# Swapping side chains on a minibinder for a DUF4411 protein

The target was a DUF4411 family protein from Nocardiaceae.

Target sequence: MTDLFVIDTNVLVLMKRYTPRDLHPSIWEAMENLVRAGRILMPRDVLEELDRVEDELAPWAKRLDGFVDEPTEADIEIVTEISDTYPLWVDGQQNAADPWVIAHAYRLGAIVVTDERAKGPGAAQKNLKIPNVAAPYGVRCITLNELGRQEGWQF

Starting binder sequence: SLLRRIRRAAYYPAYPLTREEEYGGEDDEPRYYTIFVRDPSADDDDDDDDGEFVRVLSGWMTAETIRRIAERRRRKYPDAEVVVVRPEDLQ

The two are predicted to dock like this:
């Protein structure tokens, strides 16, 4: 069984910040191996968001053939439903790509890679996190560390 | 400001000039669009808060697609003001 992954914006930003390639080349090579194997995808809207807020990750992602996943009509339907159901969450998001991450993962039967942690049952809608919004769609979320454990990464 | 840019977009259509011209000879290419919505029926004391437009959706899509989404929203919430903002109108 080979899992498919969809990555959110902040995982890559945090990887660059805390495990930069010049100090931690192996985690970047491992990520690139997943990309080459067709095992991890970046939604187009994540790429566009990186391009606006960061100057190195979008060019890096563009150089990886097959990494960027284009949205489909099915993704648009899911994002529209998320925005109708969770308007306060959507309005409050720093990363406008987050609803697209969930939609792409739903369509693909993929696991979202995010370091966000679900809020408890009493949380206000505006404070929900990706795992909270993903759960009603049956979309599982794992952290970068959980991805590394699942894939047997050892650096 | 963002509110001024939203109000300016409402005076100038966020879509290409005409849909017929776009599809009659050329493909509608994706761009980064944003939908903002204002619900005037929720207006209690909102004059202090010119930014009652809330972002409903942003994404890389065609003008045809964002128009369908905006029209779906207008049908579902007929009292709401729905504005589509082009990437060049955001700053």
């Amino acid at each position: 069984m080979t899992d498919l992954f969809v990555i959110d914006t902040n995982v890559l930003v945090l990887m660059k910040r805390y495990t930069p390639r010049d100090l931690h080349p192996s985690i970047w090579e491992a990520m690139e191996n997943l990309v080459r194997a067709g095992r991890i995808l970046m939604p187009r809207d994540v790429l566009e968001e990186l391009d606006r807020v960061e100057d190195e990750l979008a060019p890096w992602a563009k150089r990886l053939d097959g990494f960027v996943d284009e949205p489909t009509e099915a993704d648009i339907e899911i994002v529209t439903e998320i925005s109708d159901t969770y308007p306060l969450w959507v309005d409050g998001q720093q990363n406008a790509a987050d609803p697209w991450v969930i939609a792409h993962a739903y369509r693909l039967g993929a696991i979202v890679v995010t370091d966000e942690r679900a809020k408890g049952p009493g949380a206000a809608q505006k404070n929900l996190k990706i795992p909270n919004v993903a759960a009603p769609y049956g979309v599982r979320c794992i952290t970068l560390n959980e991805l590394g454990r699942q894939e047997g990464w050892q650096f | 400001s963002l509110l001024r840019r939203i109000r300016r977009a409402a005076y100038y259509p966020a879509y290409p000039l005409t849909r017929e011209e776009e599809y009659g000879g050329e493909d509608d290419e994706p761009r980064y669009y944003t939908i903002f919505v204002r619900d005037p029926s929720a207006d209690d004391d909102d004059d202090d808060d010119d930014g009652e437009f809330v972002r409903v959706l942003s994404g890389w899509m065609t003008a045809e697609t964002i128009r369908r989404i905006a029209e779906r929203r207008r049908r579902k919430y007929p009292d709401a003001e729905v504005v589509v903002v082009r990437p060049e109108d955001l700053q």

All structures here are models, so every effect on binding is a prediction, not a measurement.

## Trial 1

The binder swaps Gly59Leu and Arg68His ranked far worse than the starting design, which remained the baseline. The complex could no longer be modelled reliably. Gly59, on strand 2, had grazed target Asp45 and Trp100, where leucine may not fit. Arg68, on helix 3, had formed a salt bridge to target Glu73, which a mostly neutral histidine would struggle to maintain.

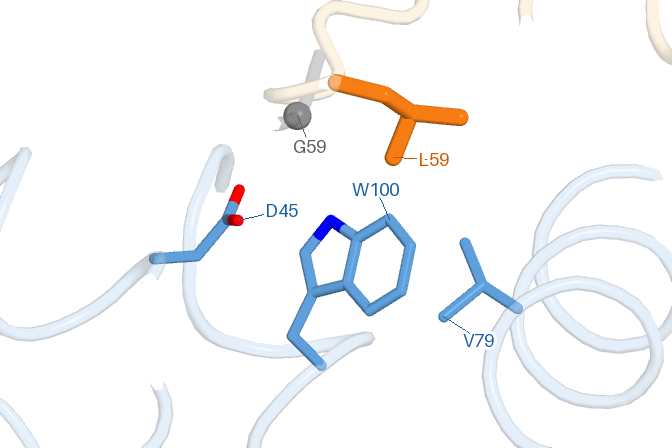
Gly59Leu near target Asp45, Val79 and Trp100, with the old side chain gray, the new one orange and target residues blue. In every panel, a dashed line is a polar contact in that particular model; the description keeps to bonds found in a majority of the models.

## Trial 2

With Arg55Asn, Arg72Glu and Lys76His, predicted affinity decreased, and the binder's placement became uncertain. Arg55, on strand 2, had hydrogen-bonded to the backbone of target Val90 and Gln93. On helix 3, Arg72 had rested against target Thr80, and Lys76 had paired with target Asp84. Removing positive charge probably suited this acidic surface poorly.

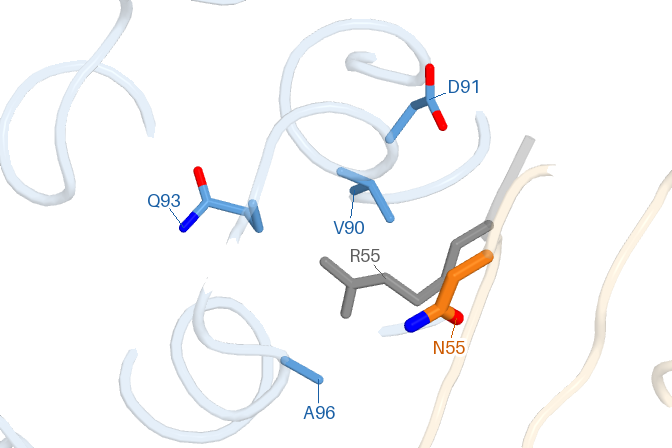
Arg55Asn beside target Val90, Asp91, Gln93 and Ala96.

## Trial 3

Arg55Met, Arg72Lys and Arg73Met made the modelled interaction much weaker, again without a dependable pose. Methionine could supply neither Arg55's side-chain hydrogen bonds nor Arg73's salt bridge to target Asp84. Those losses may have mattered more than the charge-preserving swap at 72.

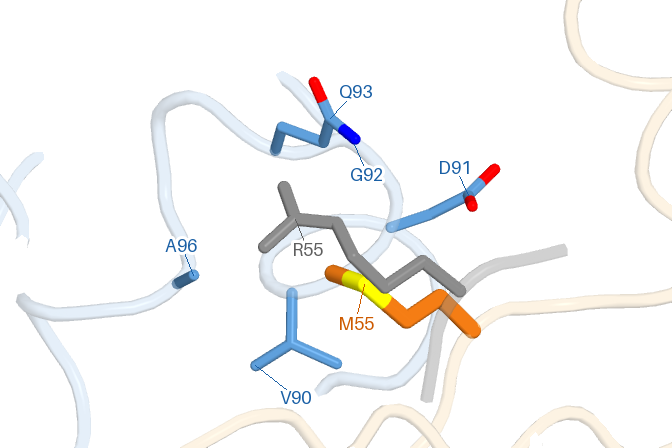
Arg55Met beside target Val90, Asp91, Gly92, Gln93 and Ala96.

## Trial 4

Asp39Pro, Val54Arg and Leu57Phe ranked far better and became the baseline. On strand 2, Leu57 had touched target Val79, while Phe57 also reached target Trp100, plausibly filling this hydrophobic patch more completely. Arg54 lay against target Asp91 as valine had, now bringing a complementary charge. Binder Arg73 gained a hydrogen bond to target Ser83, and loop position 39 stayed out of contact. No swap was tested alone, so the gain belonged to the set.

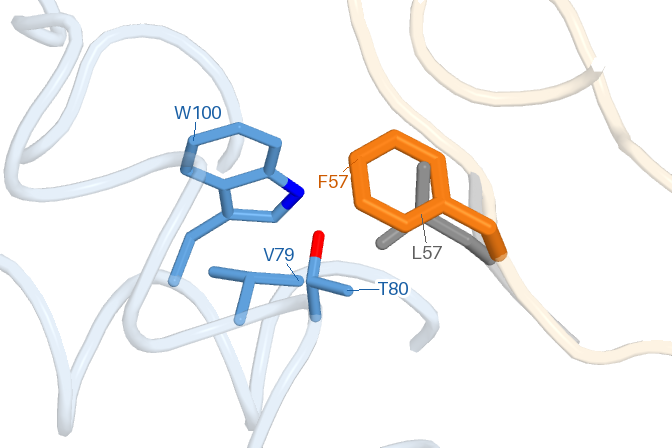
Leu57Phe beside target Val79, Thr80 and Trp100.

## Trial 5

Predicted affinity decreased sharply with Arg54Phe and Lys76Ile. Position 54 lost its contact with target Asp91, and binder position 76 lost its salt bridge to target Asp84. The pose shifted and binder Arg72 paired with Asp84 instead, apparently too little compensation for placing hydrophobic side chains near acidic ones.

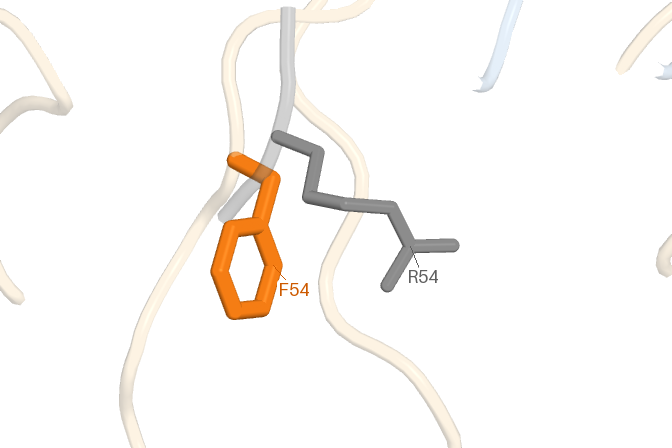
Arg54Phe, with the old binder laid onto the new pose and no target residue close enough to draw.

## Trial 6

Arg54Leu, Arg55Gln and Phe57Asp ranked far worse, leaving no trustworthy model of the complex. Strand 2 gave up both arginines near target Asp91, and a carboxylate replaced the ring that had met target Val79 and Trp100. Burying a charge there would probably be costly.

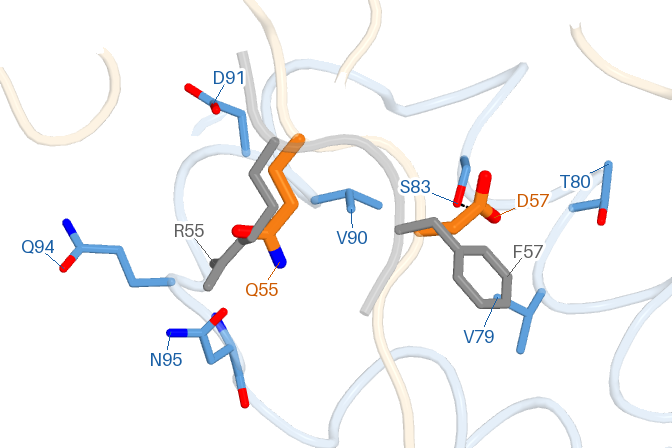
Arg55Gln and Phe57Asp near target Val79, Thr80, Ser83, Val90 and Asp91.

## Trial 7

The modelled interaction got much weaker with Arg54Lys, Arg55Lys and Ser58Thr. Lys54 still touched target Asp91. Thr58 kept the backbone hydrogen bond to target Trp100 and added contact with target Ala96, while binder Tyr32 reached target Glu48. Lys55 retained its backbone bond to Asp91 but lost arginine's bonds to target Val90 and Gln93, suggesting that charge alone could not replace the branched guanidinium group.

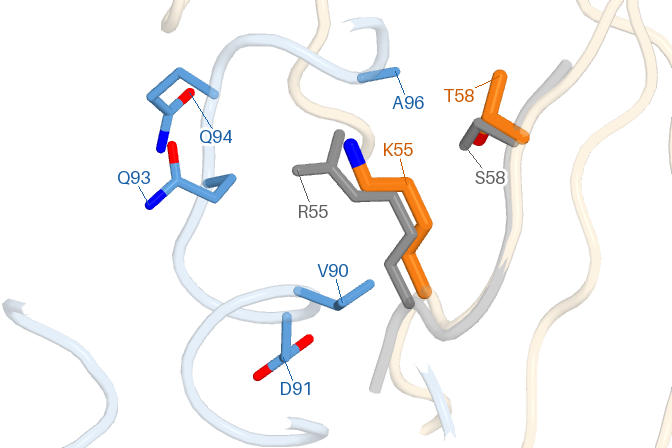
Arg55Lys and Ser58Thr near target Val90, Asp91, Gln93 and Ala96.

## Trial 8

Arg55Lys paired with Tyr77Asp ranked worse. This time Lys55 held on to target Asp91 and Gln93, but still missed Val90. The binder's loop residue Tyr77 had brushed target Asp84, whereas aspartate made no lasting contact and may have been repelled. Either change could have contributed.

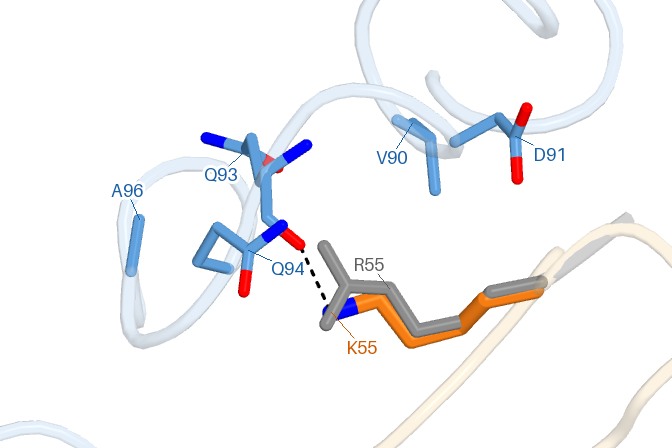
Arg55Lys beside target Val90, Asp91, Gln93, Gln94 and Ala96.

## Trial 9

Tyr32Lys, Val56Gln and Phe57Tyr decreased predicted affinity substantially. On strand 1, Lys32 put a positive charge near target Arg52, where tyrosine had rested. Gln56 kept the backbone bond to target Ser83. Tyr57 added contacts with target Ile76 and Thr80, including a hydrogen bond to the latter. However, binder Arg55 lost its bonds to target Asp91 and Gln93, and binder Arg73 lost its bond to Ser83. Local gains seemed to come at their neighbours' expense.

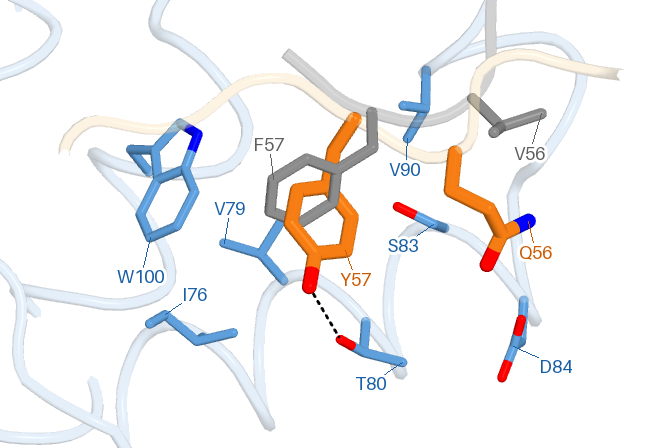
Phe57Tyr and Val56Gln near target Ile76, Val79, Thr80, Ser83 and Trp100.

## Trial 10

The combination of Arg54Leu, Gly59Leu and Ile69Tyr ranked far worse, and the binder could not be placed with confidence. Besides removing the charge near target Asp91, it enlarged both Gly59 and Ile69, a helix 3 residue that had leaned on target Ile76. Crowding was a plausible cause, as in trial 1.

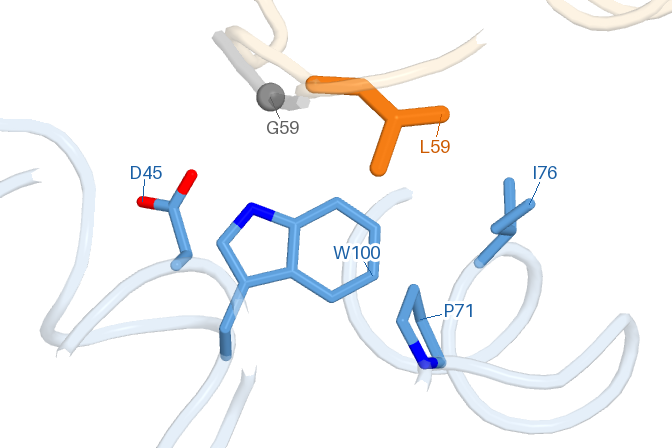
Gly59Leu near target Asp45, Pro71, Ile76 and Trp100.

## Trial 11

Predicted affinity increased with Tyr32Arg and Val56Leu, making this the new baseline. Leu56 preserved valine's backbone bond to target Ser83, and its longer side chain settled against Thr80 and Ser83. Binder Arg54 left target Asp91 to hydrogen-bond with Ser83 and form a salt bridge with Asp84, while binder Arg73 lost its Ser83 bond and Lys76 its Asp84 bridge.

Arg32 lay against target Arg52 despite their like charges, so charge alone was unlikely to explain trial 9. The added packing and Arg54's new partners may account for the gain here, though neither swap was isolated.

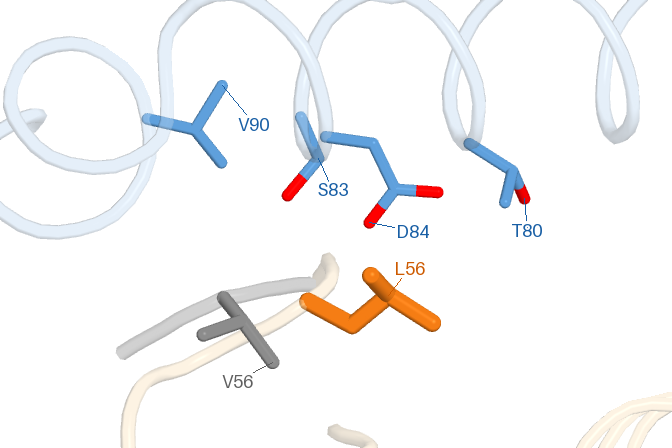
Val56Leu beside target Thr80, Ser83, Asp84 and Val90.

## Trial 12

Asp47Glu, Glu71Leu and Arg73Lys weakened the modelled interaction. Loop position 47 and helix position 71 stayed clear of the target. Lys73 kept the salt bridge to target Asp84 and added hydrogen bonds to Thr80 and Ser83, but binder Arg54 abandoned Ser83 and Asp84 and returned to Asp91. The two side chains may have competed for one site.

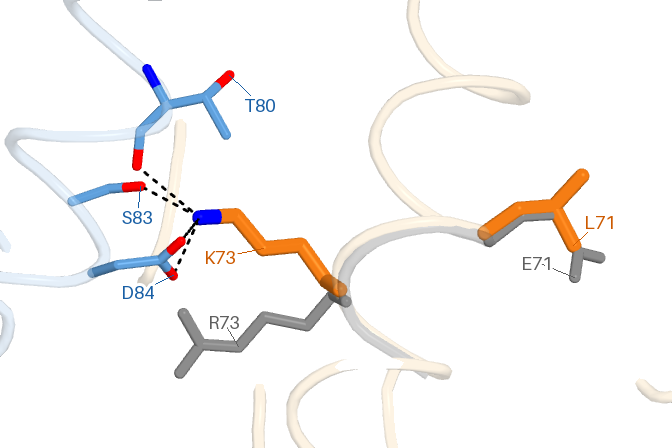
Arg73Lys and Glu71Leu, with the old binder laid onto the new pose, near target Thr80, Ser83 and Asp84.

## Trial 13

Val37Ala, Glu64Arg and Arg73Lys ranked worse. Neither position 37, on strand 1, nor 64, on helix 3, engaged the target before or after. The pose moved, Lys73 bonded to target Ser83 and Asp84, and binder Arg54 again lost both. The repetition pointed toward the shared lysine.

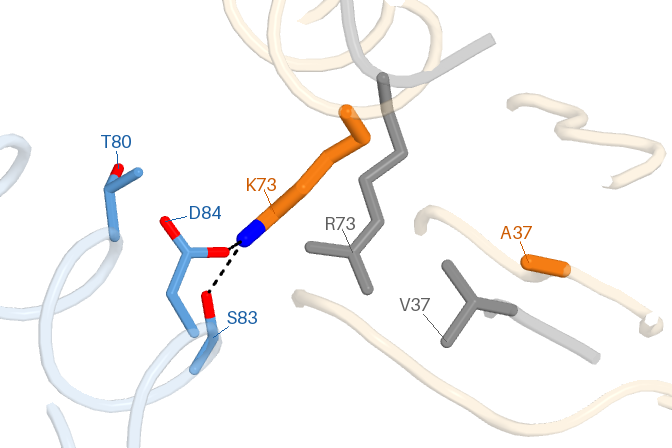
Arg73Lys and Val37Ala, with the old binder laid onto the new pose, near target Thr80, Ser83 and Asp84.

## Trial 14

Thr65Glu, Glu71Leu and Arg73Lys brought a large decrease in predicted affinity. Lys73 once more took target Ser83 and Asp84 while binder Arg54 withdrew, and Leu71 made no contact. On helix 3, Thr65 had skimmed target Glu73 and Ile76. Glu65 leaned on Ile76 but put a negative charge beside Glu73. That repulsion may have deepened the loss, despite a new salt bridge between binder Arg32 and target Asp45.

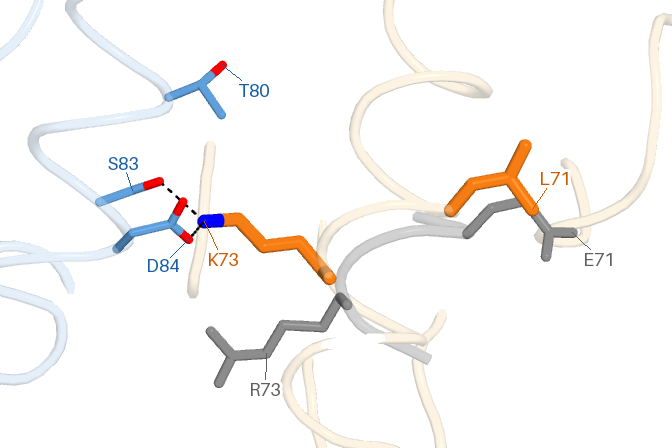
Arg73Lys and Glu71Leu, with the old binder laid onto the new pose, near target Thr80, Ser83 and Asp84.

## Trial 15

Arg32Lys, Met61Tyr and Arg73Val ranked far worse and yielded no credible pose. Arg32 had lain along target Arg52, and Arg73 had supplied a salt bridge to target Asp84 that valine could not. Flexible Met61, on strand 2, had nestled against target Ile76 and Trp100, where a rigid ring may fit poorly.

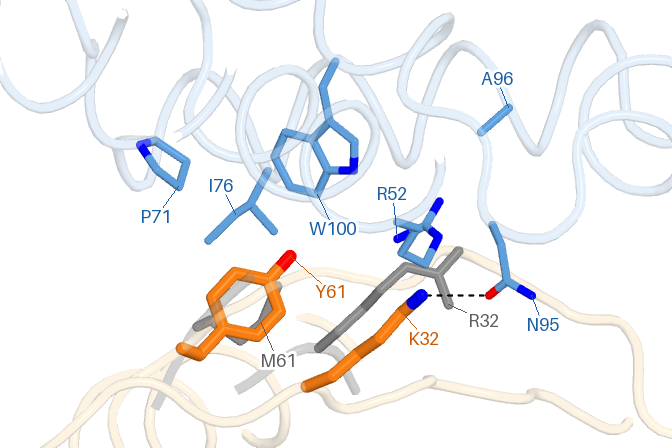
Arg32Lys and Met61Tyr near target Arg52, Pro71, Ile76 and Trp100.

## Trial 16

With Glu21Arg and Val37Ala, the modelled interaction got much weaker. Neither position 21, on helix 2, nor 37 had a lasting target contact in either design. Yet binder Leu56 lost touch with target Thr80, and Phe57 with target Ile76. An indirect effect through the fold was possible, but the contacts did not explain so large a drop.

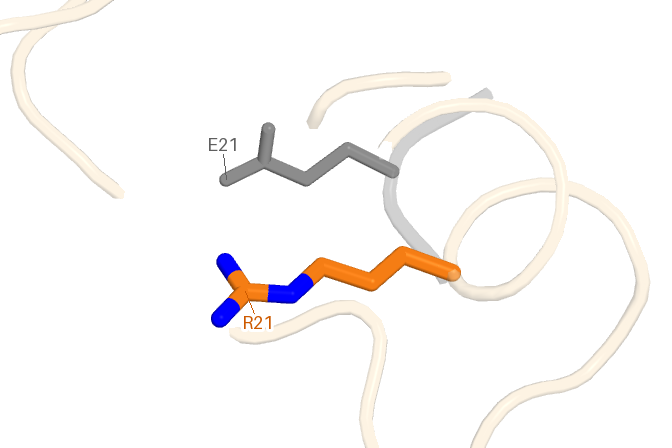
Glu21Arg, with no target residue close enough to draw.

## The final design

The trial 11 design was the best overall, carrying Tyr32Arg, Asp39Pro, Val54Arg, Val56Leu and Leu57Phe. It ranked far better than the start, and its interface was predicted with confidence.

Final binder sequence: SLLRRIRRAAYYPAYPLTREEEYGGEDDEPRRYTIFVRPPSADDDDDDDDGEFRRLFSGWMTAETIRRIAERRRRKYPDAEVVVVRPEDLQ

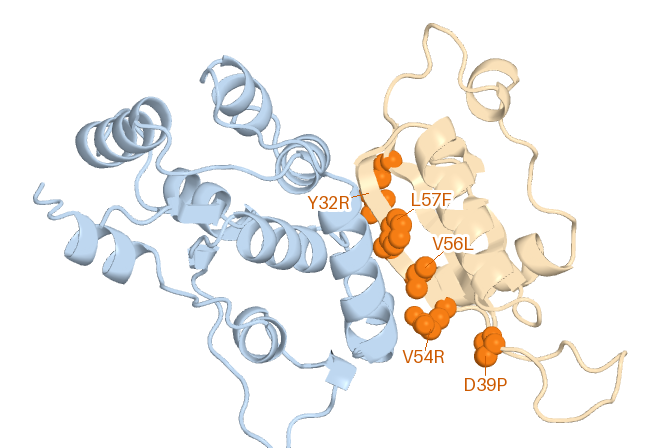
The final complex, with the target pale blue, the binder pale orange and side chains that differ from the start as orange spheres.

## What this target wants

The predictions favored a binder strand anchored by backbone hydrogen bonds from Arg55, Leu56, Ser58 and Trp60 to target Asp91, Ser83, Trp100 and Asp45, respectively. Its hydrophobic side chains covered the surrounding surface: Leu56 against target Thr80, Phe57 against Ile76, Val79 and Trp100, and Trp60 against Arg44 and Glu48. Binder Met61 and Ile69 helped cover target Ile76.

At the acidic patches, the models favored arginines: binder 54 and 73 at target Asp84, and binder 68 and 72 at target Glu73. Every design that replaced Arg55 also ranked worse, although its side-chain hydrogen bonds were absent from the final model.

Because swaps always came in groups, the warnings are inferences. The predictions argued against bulk at binder position 59, polar groups at 57, acids facing the target's acids, and lysine as a substitute for arginine at 54, 55 or 73. They favored new contacts that kept the strand anchored and left Arg54 able to reach target Ser83 and Asp84.